Designing a minibinder against RsmD

The target is the bacterial 16S rRNA (guanine(966)-N(2))-methyltransferase RsmD.

Target sequence: MRVIAGVAKGHKLVKPSGDHIRPTRDRVKEAIFNSLHSYGLINGRTFIDLFSGTGSLGIEALSRGAKSVVFVDNHAEAIDCIMLNVEKLNYGPSSKIQKADAINFLRKEDYFDVALLDPPYKYEHWGKLLKRINAKSIVIESSEPVTLESDWQIIKSQKYGQTNLLIASH

Starting binder: MKKLEEGEEEIKELNYIGHQLRYDPEYREEFFKKGDIEKSLKYAKEYLKYLDEYLKEVGEDADIFYAFQRKNIRILIKILEKKQ

The two are predicted to dock like this:
Amino acid sequence: MRVIAGVAKGHKLVKPSGDHIRPTRDRVKEAIFNSLHSYGLINGRTFIDLFSGTGSLGIEALSRGAKSVVFVDNHAEAIDCIMLNVEKLNYGPSSKIQKADAINFLRKEDYFDVALLDPPYKYEHWGKLLKRINAKSIVIESSEPVTLESDWQIIKSQKYGQTNLLIASH
Amino acid sequence: MKKLEEGEEEIKELNYIGHQLRYDPEYREEFFKKGDIEKSLKYAKEYLKYLDEYLKEVGEDADIFYAFQRKNIRILIKILEKKQ
């Protein structure tokens, strides 16, 4: 697993042992960031990576010019991995790393330009999550189709194997 | 004194604290307000000793996470000692 583009292109990310942390496939990651780039949603933007895992999505955003990323994961192994990867790439000053439950972490007053939502397989709390998120744009990776309320404008909706990719803005 | 395997969660917690004190001013301010300095310093020194002994035995390249954790715990100790 490596950074696809930007300043850190080609750098290999360290991942923890264990099966609960699943990296985003390169094809899906490229589709996400090509779309975000086309809409001017990367450079200088603030991101939250809510189910960060190894930090792959948030680190890709930083490599491509994001201003800052908040990484959230409730697994100690993921947090340790994110800290290691961020430190190796010198992204410490641009990163905020939080060991927390995604829904419990979110506060309505905390605004982000882009929210990256890649929860575990068969995630069952999309309704609660989407009500709590305060972001201009969202990126959703899901095992099942996710229905958005009508105030979201769909930028991309694509299936990659068993992964549903949905990108939307307000 | 715990074996390294028995203290893995504590080591990860200390590593997290060290990172937060370095990079998160709000976390830093709250941490020093709550008075956890002495406890954190005691545990950081205790687990640093175990990490030093382990990495000396197996080599510093044998476990990238422990080497990283030891580096951050050393920084944590310097931060906490400066504050005292």
């Amino acid at each position: 697993m490596r950074v696809i583009a930007g300043v850190a292109k080609g750098h290999k990310l360290v991942k923890p042992s264990g099966d609960h942390i699943r990296p985003t496939r390169d094809r899906v990651k490229e589709a996400i960031f090509n779309s975000l780039h086309s809409y001017g949603l990367i450079n200088g933007r603030t991101f939250i990576d809510l189910f960060s895992g190894t930090g792959s999505l948030g680190i890709e955003a930083l490599s491509r010019g994001a201003k800052s990323v908040v990484f959230v994961d409730n697994h100690a192994e993921a947090i340790d991995c994110i800290m290691l990867n961020v430190e190796k790439l010198n992204y410490g000053p641009s990163s905020k790393i939080q060991k927390a439950d995604a829904i419990n972490f979110l506060r309505k007053e905390d605004y982000f330009d882009v929210a990256l939502l890649d929860p575990p397989y068969k995630y069952e709390h999309w309704g609660k999550l989407l009500k709590r998120i305060n972001a201009k744009s969202i990126v959703i990776e899901s095992s099942e189709p996710v229905t958005l309320e009508s105030d979201w404008q769909i930028i991309k909706s694509q299936k990659y194997g068993q992964t549903n990719l949905l990108i939307a803005s307000h | 004194m715990k074996k390294l395997e028995e203290g893995e969660e504590e080591i990860k917690e200390l590593n997290y604290i060290g990172h937060q004190l370095r990079y998160d001013p709000e976390y830093r301010e709250e941490f020093f307000k709550k008075g956890d300095i002495e406890k954190s310093l005691k545990y950081a020194k205790e687990y640093l000793k175990y990490l030093d002994e382990y990495l000396k035995e197996v080599g510093e390249d044998a476990d990238i996470f422990y080497a990283f954790q030891r580096k951050n715990i050393r920084i944590l100790i310097k931060i906490l000692e400066k504050k005292q």

All structures and binding effects described here are computed predictions, and none comes from experiment.

What does Y16N, in the binder's first helix, do to the starting design? Predicted binding is sharply reduced. Y16 rests against target I79 and K99 and hydrogen-bonds to the backbone of I97 and K99, whereas the variant cannot be placed reliably on the target. Asparagine can form hydrogen bonds too, but it probably lacks the reach and broad surface this site needs.

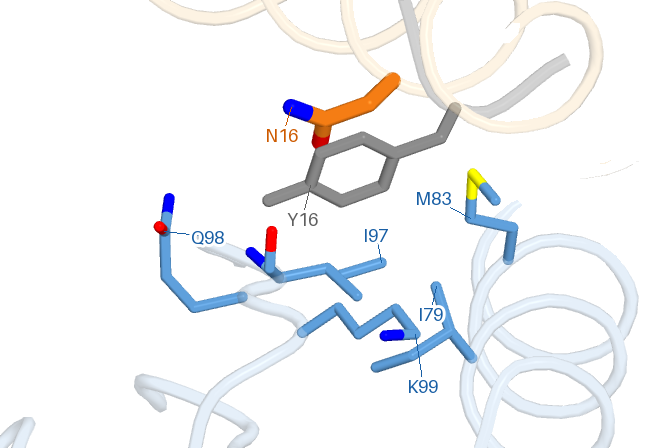
Y16N beside target I79, I97 and K99, with the old side chain gray, the new one orange and target residues blue. Only one of the repeated predictions is pictured each time, with dashes for its possible hydrogen bonds; the text counts only contacts that most of the models share.

How does the binder respond to H19N/Q69R/K82E? Predicted binding is essentially unchanged, although the binder sits differently. H19 lies against target M83 and I97, while N19 meets L84. In the fourth helix, Q69 only grazes target D80, but R69 forms a salt bridge with E87. Binder position 82 has no lasting contact either way. The new contacts may offset the old, and the starting sequence remains the working design.

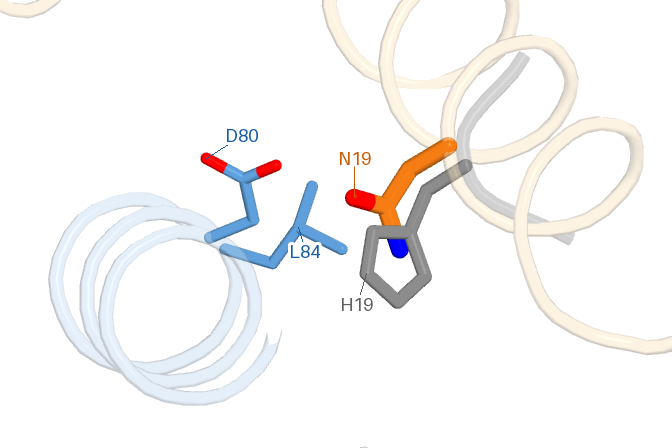
H19N near target D80 and L84, with the old binder superimposed on the new pose.

What follows from Q20H, in the first helix? The modelled interface deteriorates severely. Q20 hydrogen-bonds to the backbone of target I97, on a strand, and with histidine no dependable binding arrangement emerges. A backbone partner demands precise geometry, which a flexible glutamine may meet more easily than a rigid ring.

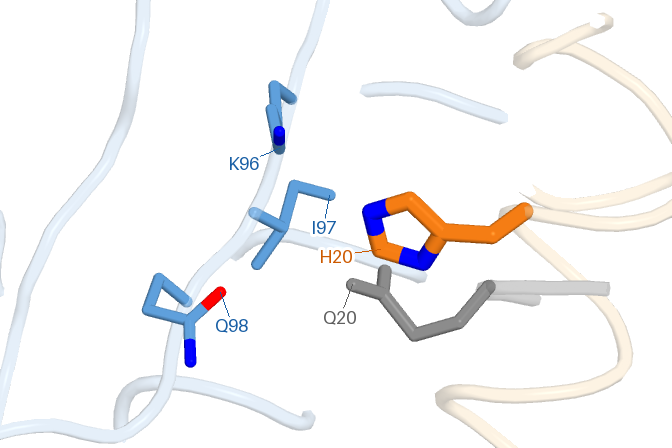
Q20H beside target K96, I97 and Q98.

How does H19I/Y23R/F65Y fare? It underperforms badly in silico, and its placement is uncertain. The changes disturb H19's contact with target M83 and I97, Y23's hydrogen bond to E87 and contact with G92 and P93, and F65's fit against V14, C81 and L84. Adding charge or a hydroxyl beside largely nonpolar surfaces could be costly, but no change can be singled out.

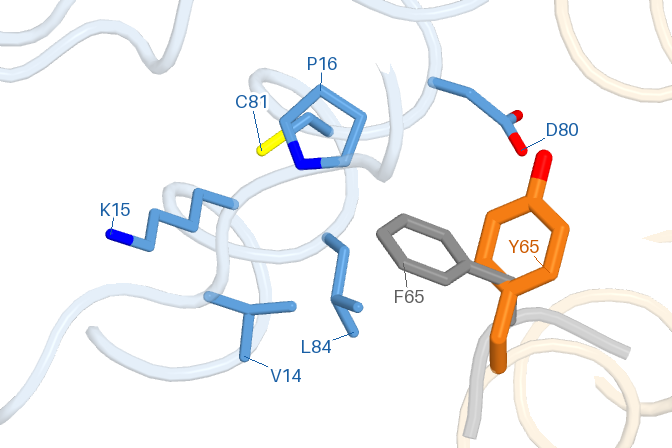
F65Y near target V14, C81 and L84, with the variant overlaid on the earlier pose.

What about H19I/E46K/Q69A? Predicted binding falls steeply, with no trustworthy complex. Binder E46, in the third helix, has no stable target contact, and Q69 hardly reaches target D80. That makes H19I the likeliest suspect, since branched isoleucine may fit poorly where the flat ring meets target M83 and I97. It is never tested alone, however.

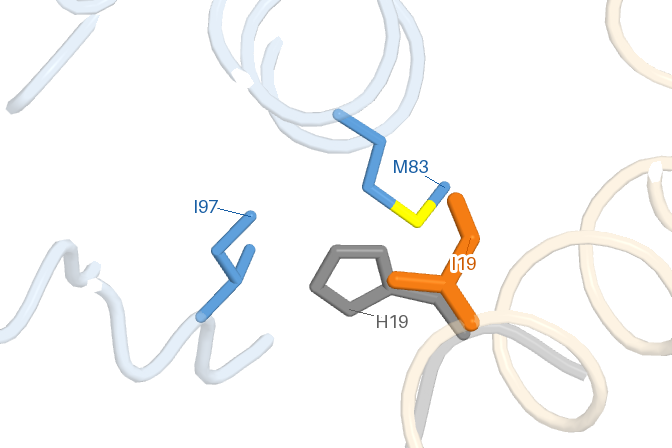
H19I near target M83 and I97, with the variant overlaid on the earlier pose.

What is the effect of K12R/N15E/E26S? The modelled interface deteriorates greatly, leaving the binder without a settled position. Binder K12 has no consistent contact, and E26 merely brushes target K96, but N15 hydrogen-bonds to target D80 and touches M83. Glutamate there would put one negative charge beside another, a plausible cause that this combination cannot prove.

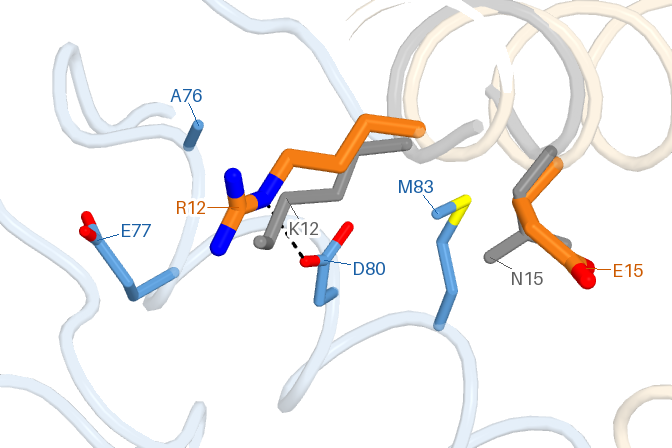
K12R and N15E near target A76, E77, D80 and M83.

Where does Q20G/R22H/Y23F lead? Predicted binding is heavily reduced, and no convincing pose appears. Glycine cannot make Q20's bond to the target I97 backbone, histidine is a short, mostly neutral substitute for R22 in its salt bridge with target E87, and phenylalanine lacks the hydroxyl Y23 offers E87. Any of these losses could matter.

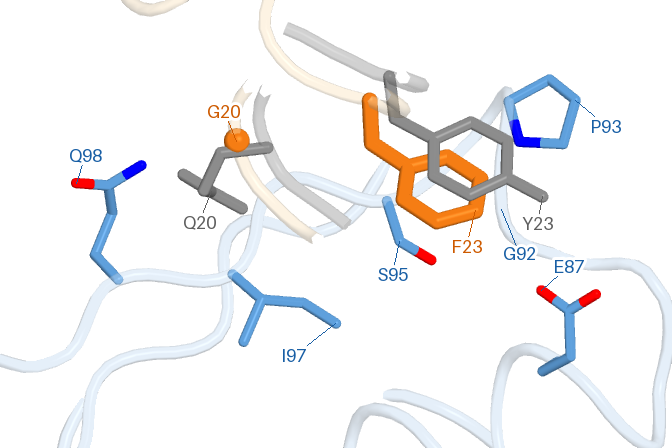
Y23F and Q20G near target E87, P93 and I97, with the variant overlaid on the earlier pose.

And E9Q/R22P/Y23F? This variant underperforms by a wide margin in silico and docks without certainty. Binder E9 makes no steady contact, so the explanation probably lies with the other changes. Both remove partners of target E87, and proline may also distort the binder's first helix.

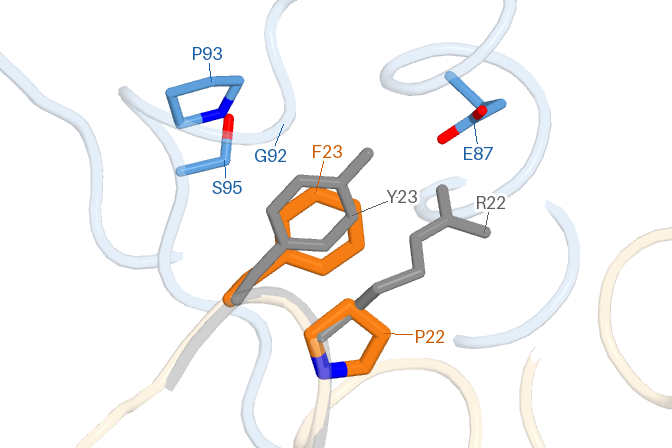
Y23F and R22P near target E87, G92 and P93, with the variant overlaid on the earlier pose.

What happens with Y23S alone? Predicted binding drops drastically, and the complex is no longer well defined. Serine retains a hydroxyl but holds it close to the backbone. This suggests that binder position 23 needs tyrosine's length to reach target E87, its ring to cover G92 and P93, or both.

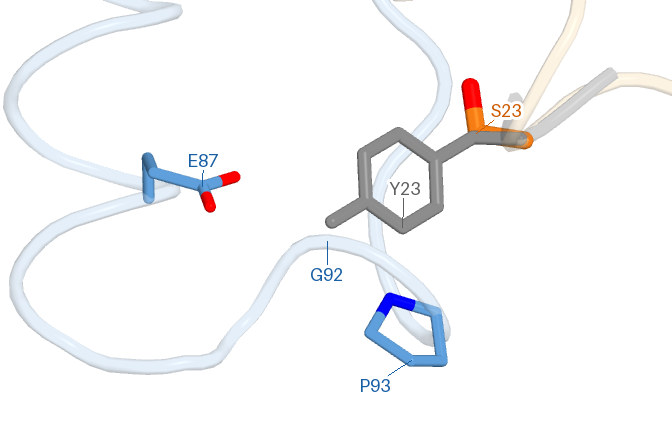
Y23S near target E87, G92 and P93, with the variant overlaid on the earlier pose.

How does Y16H compare with the working design? The modelled interface deteriorates strongly, with no credible placement. Histidine is aromatic, but smaller and more polar than the tyrosine lying against target I79 and K99. Together with Y16N, the result points to a need for hydrophobic bulk at this binder position.

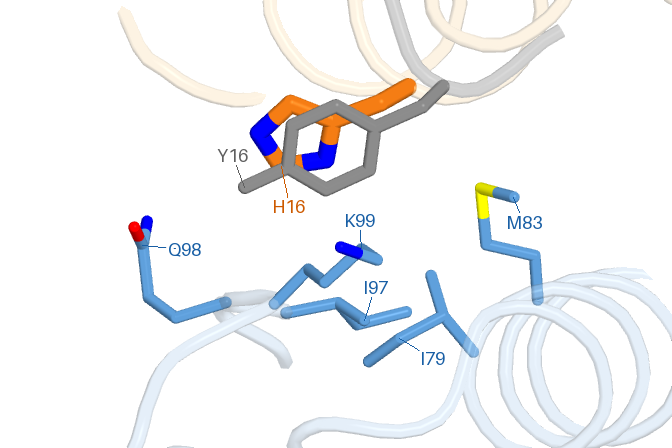
Y16H beside target I79, M83, I97, Q98 and K99.

What comes of R22W/Y23E/Q69H? It underperforms severely in silico, yielding no reliable pose. Binder R22 and Y23 both engage target E87, while Q69 is peripheral. Tryptophan gives up the salt bridge and glutamate brings a like charge toward E87, so the combination probably suits this acidic spot poorly.

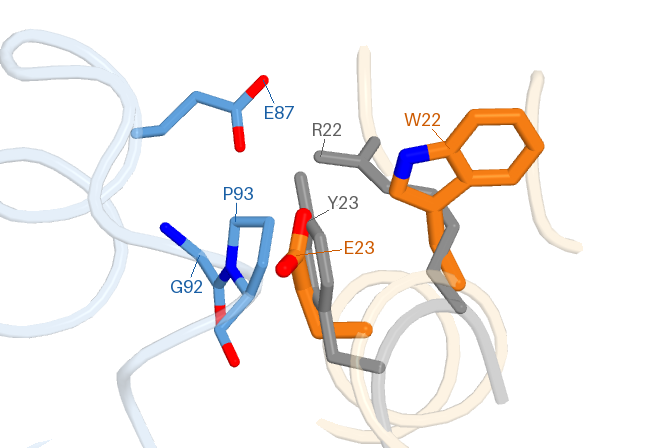
Y23E and R22W near target E87, G92 and P93, with the variant overlaid on the earlier pose.

What does K12Y/Y16F/F65L do? Predicted binding is about the same. Y12 settles against target A76, I79, D80 and K99, where K12 had no steady contact. F16 loses tyrosine's backbone bonds and only skims target I79, M83 and I97, while L65 keeps target C81 but lets go of V14 and L84. Binder N15's contact with M83 and Y23's bond to E87 also disappear. Gains at position 12 may balance these losses, and the working design is still the starting one.

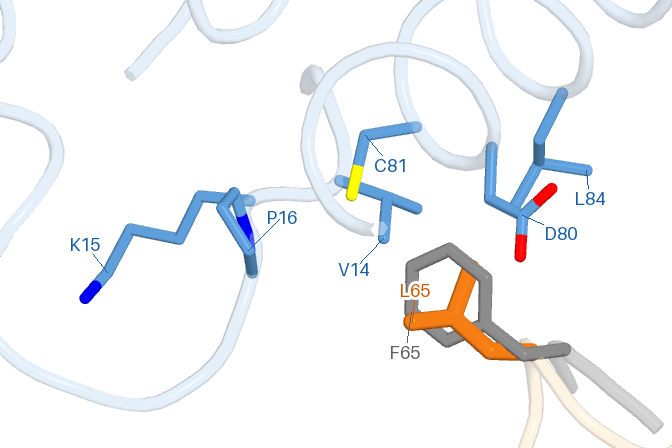
F65L near target V14, D80, C81 and L84.

What is the result of Y16W? The modelled interface improves greatly. W16 gives up tyrosine's backbone hydrogen bonds and its contact with target K99, but spreads across I79, M83, I97 and Q98. The larger ring system probably covers this mostly hydrophobic patch between helix and strand more fully. Nearby, binder K12 gains a salt bridge with target D80, while N15 loses its hold on D80 and M83. The Y16W variant becomes the working design.

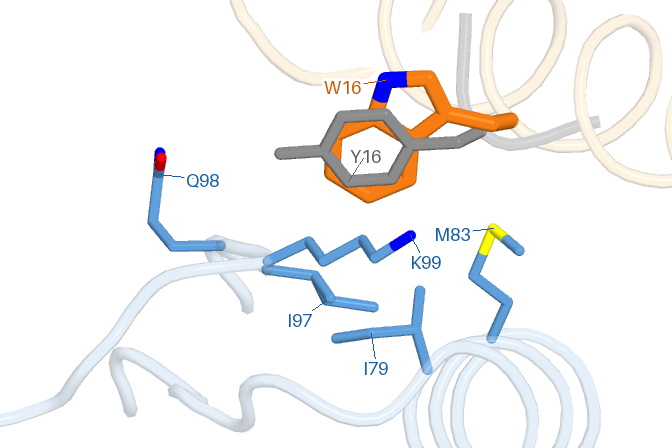
Y16W beside target I79, M83, I97, Q98 and K99.

What does Q69L, in the fourth helix, do to this design? Predicted binding is reduced. Neither side chain steadily touches the target, yet binder Q20 loses its bond to the I97 backbone, I64 leaves target L84, and F65 leaves V14. The effect seems indirect, perhaps a shift in how the helices sit, and the change is dropped.

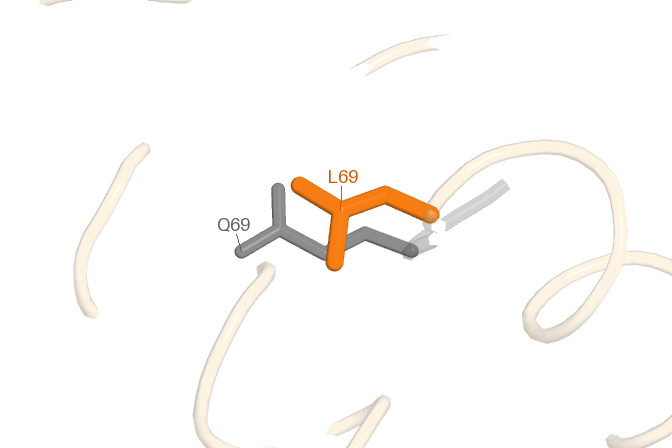
Q69L, with no target residue near enough to be drawn.

How does Q20A/E26H/F65L perform? It underperforms markedly in silico and cannot be positioned with confidence. Alanine removes Q20's bond to the target I97 backbone, binder E26 has only a glancing contact with K96, and leucine replaces a ring lying against target V14, D80, C81 and L84. Since Q20H is damaging alone and F65L was tolerated in another combination, Q20A is the leading suspect.

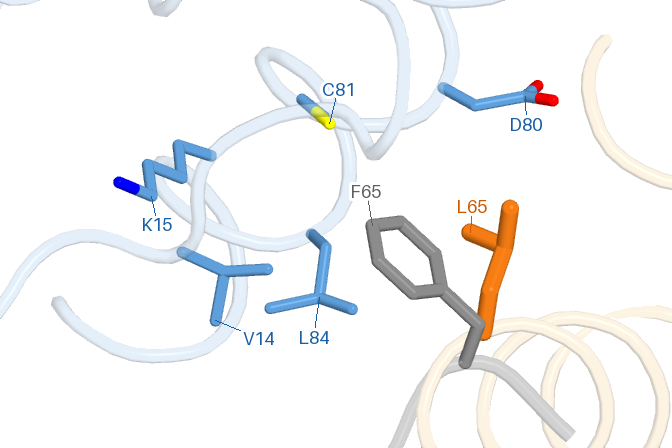
F65L near target V14, K15, D80, C81 and L84.

What happens with G7D, early in the first helix? The modelled interface deteriorates substantially. Binder position 7 has no stable target contact before or after. Even so, K12 loses its salt bridge with target D80, and W16 no longer rests on I79 and I97, although it gains a hydrogen bond to the I97 backbone. That trade may be a poor one, but the contacts do not show why aspartate triggers it.

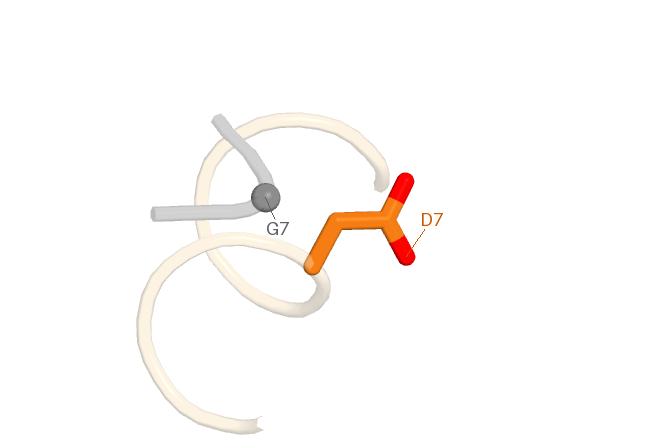
G7D, with no target residue near enough to be drawn.

How does K12R/N15S/F65L turn out? It outperforms the working design in silico. R12 keeps lysine's contact and salt bridge with target D80 and also reaches A76. N15 was only brushing target D80 and M83, and S15 just grazes M83. L65 retains target D80 but releases V14, C81 and L84, and binder I64 also leaves L84. Arginine's broad charged tip may suit D80, though the credit cannot be divided. Its success here does suggest that K12R was not the main problem when paired with N15E. All three changes join the working design.

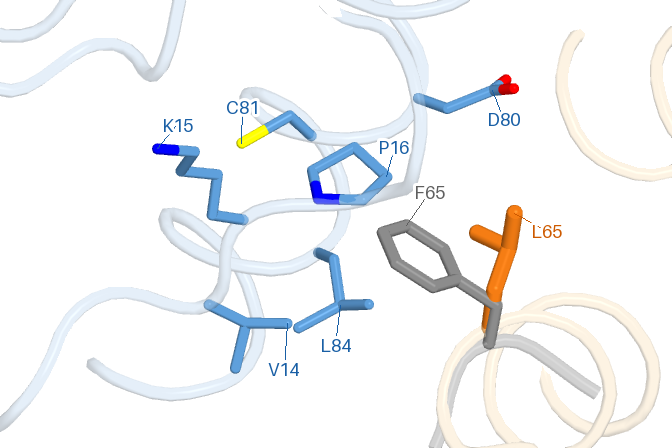
F65L near target V14, P16, D80, C81 and L84.

What does D24N, in the loop after the first helix, do? Predicted binding is effectively unchanged. Both aspartate and asparagine make only faint contact with target K96 and Q98, so the charge seems to matter little. The working design keeps D24.

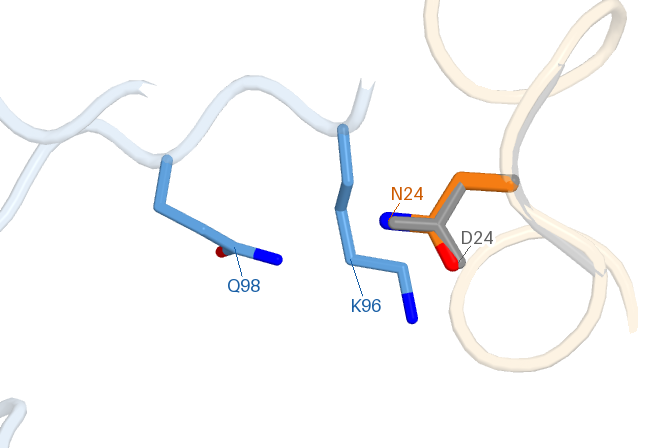
D24N beside target K96 and Q98.

The best design overall is the one from round 17, carrying K12R/N15S/Y16W/F65L. It far outperforms the starting binder in silico, and its interface is predicted with confidence.

Final sequence: MKKLEEGEEEIRELSWIGHQLRYDPEYREEFFKKGDIEKSLKYAKEYLKYLDEYLKEVGEDADILYAFQRKNIRILIKILEKKQ

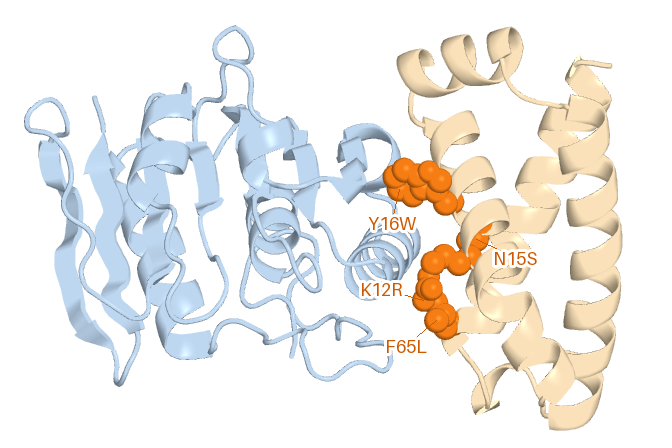
The whole final complex, with the target pale blue, the binder pale orange and side chains that differ from the start as orange spheres.

For this target, the predictions favor a large hydrophobic aromatic at binder position 16, with tryptophan the best tried, covering target I79, M83, I97 and Q98. Binder H19 adjoins it on M83 and I97, and glutamine at 20 supplies a hydrogen bond to the I97 backbone. Tyrosine at 23 both covers target G92 and P93 and bonds to E87. Positive side chains complement the target's acidic helix residues, with R12 at D80, and R22 and K71 at E87. From the fourth helix, binder F68 lies against target M83, L84 and E87, although neither it nor K71 was varied. Position 65 can accommodate leucine as well as phenylalanine.

The predictions disfavor smaller polar residues at 16, replacing Q20 and shortening Y23. Less certainly, they argue against isoleucine at 19, losing R22, and acidic side chains facing target D80 or E87. Positions away from the interface also deserve care, since G7D and Q69L reduce predicted binding without any steady target contact of their own.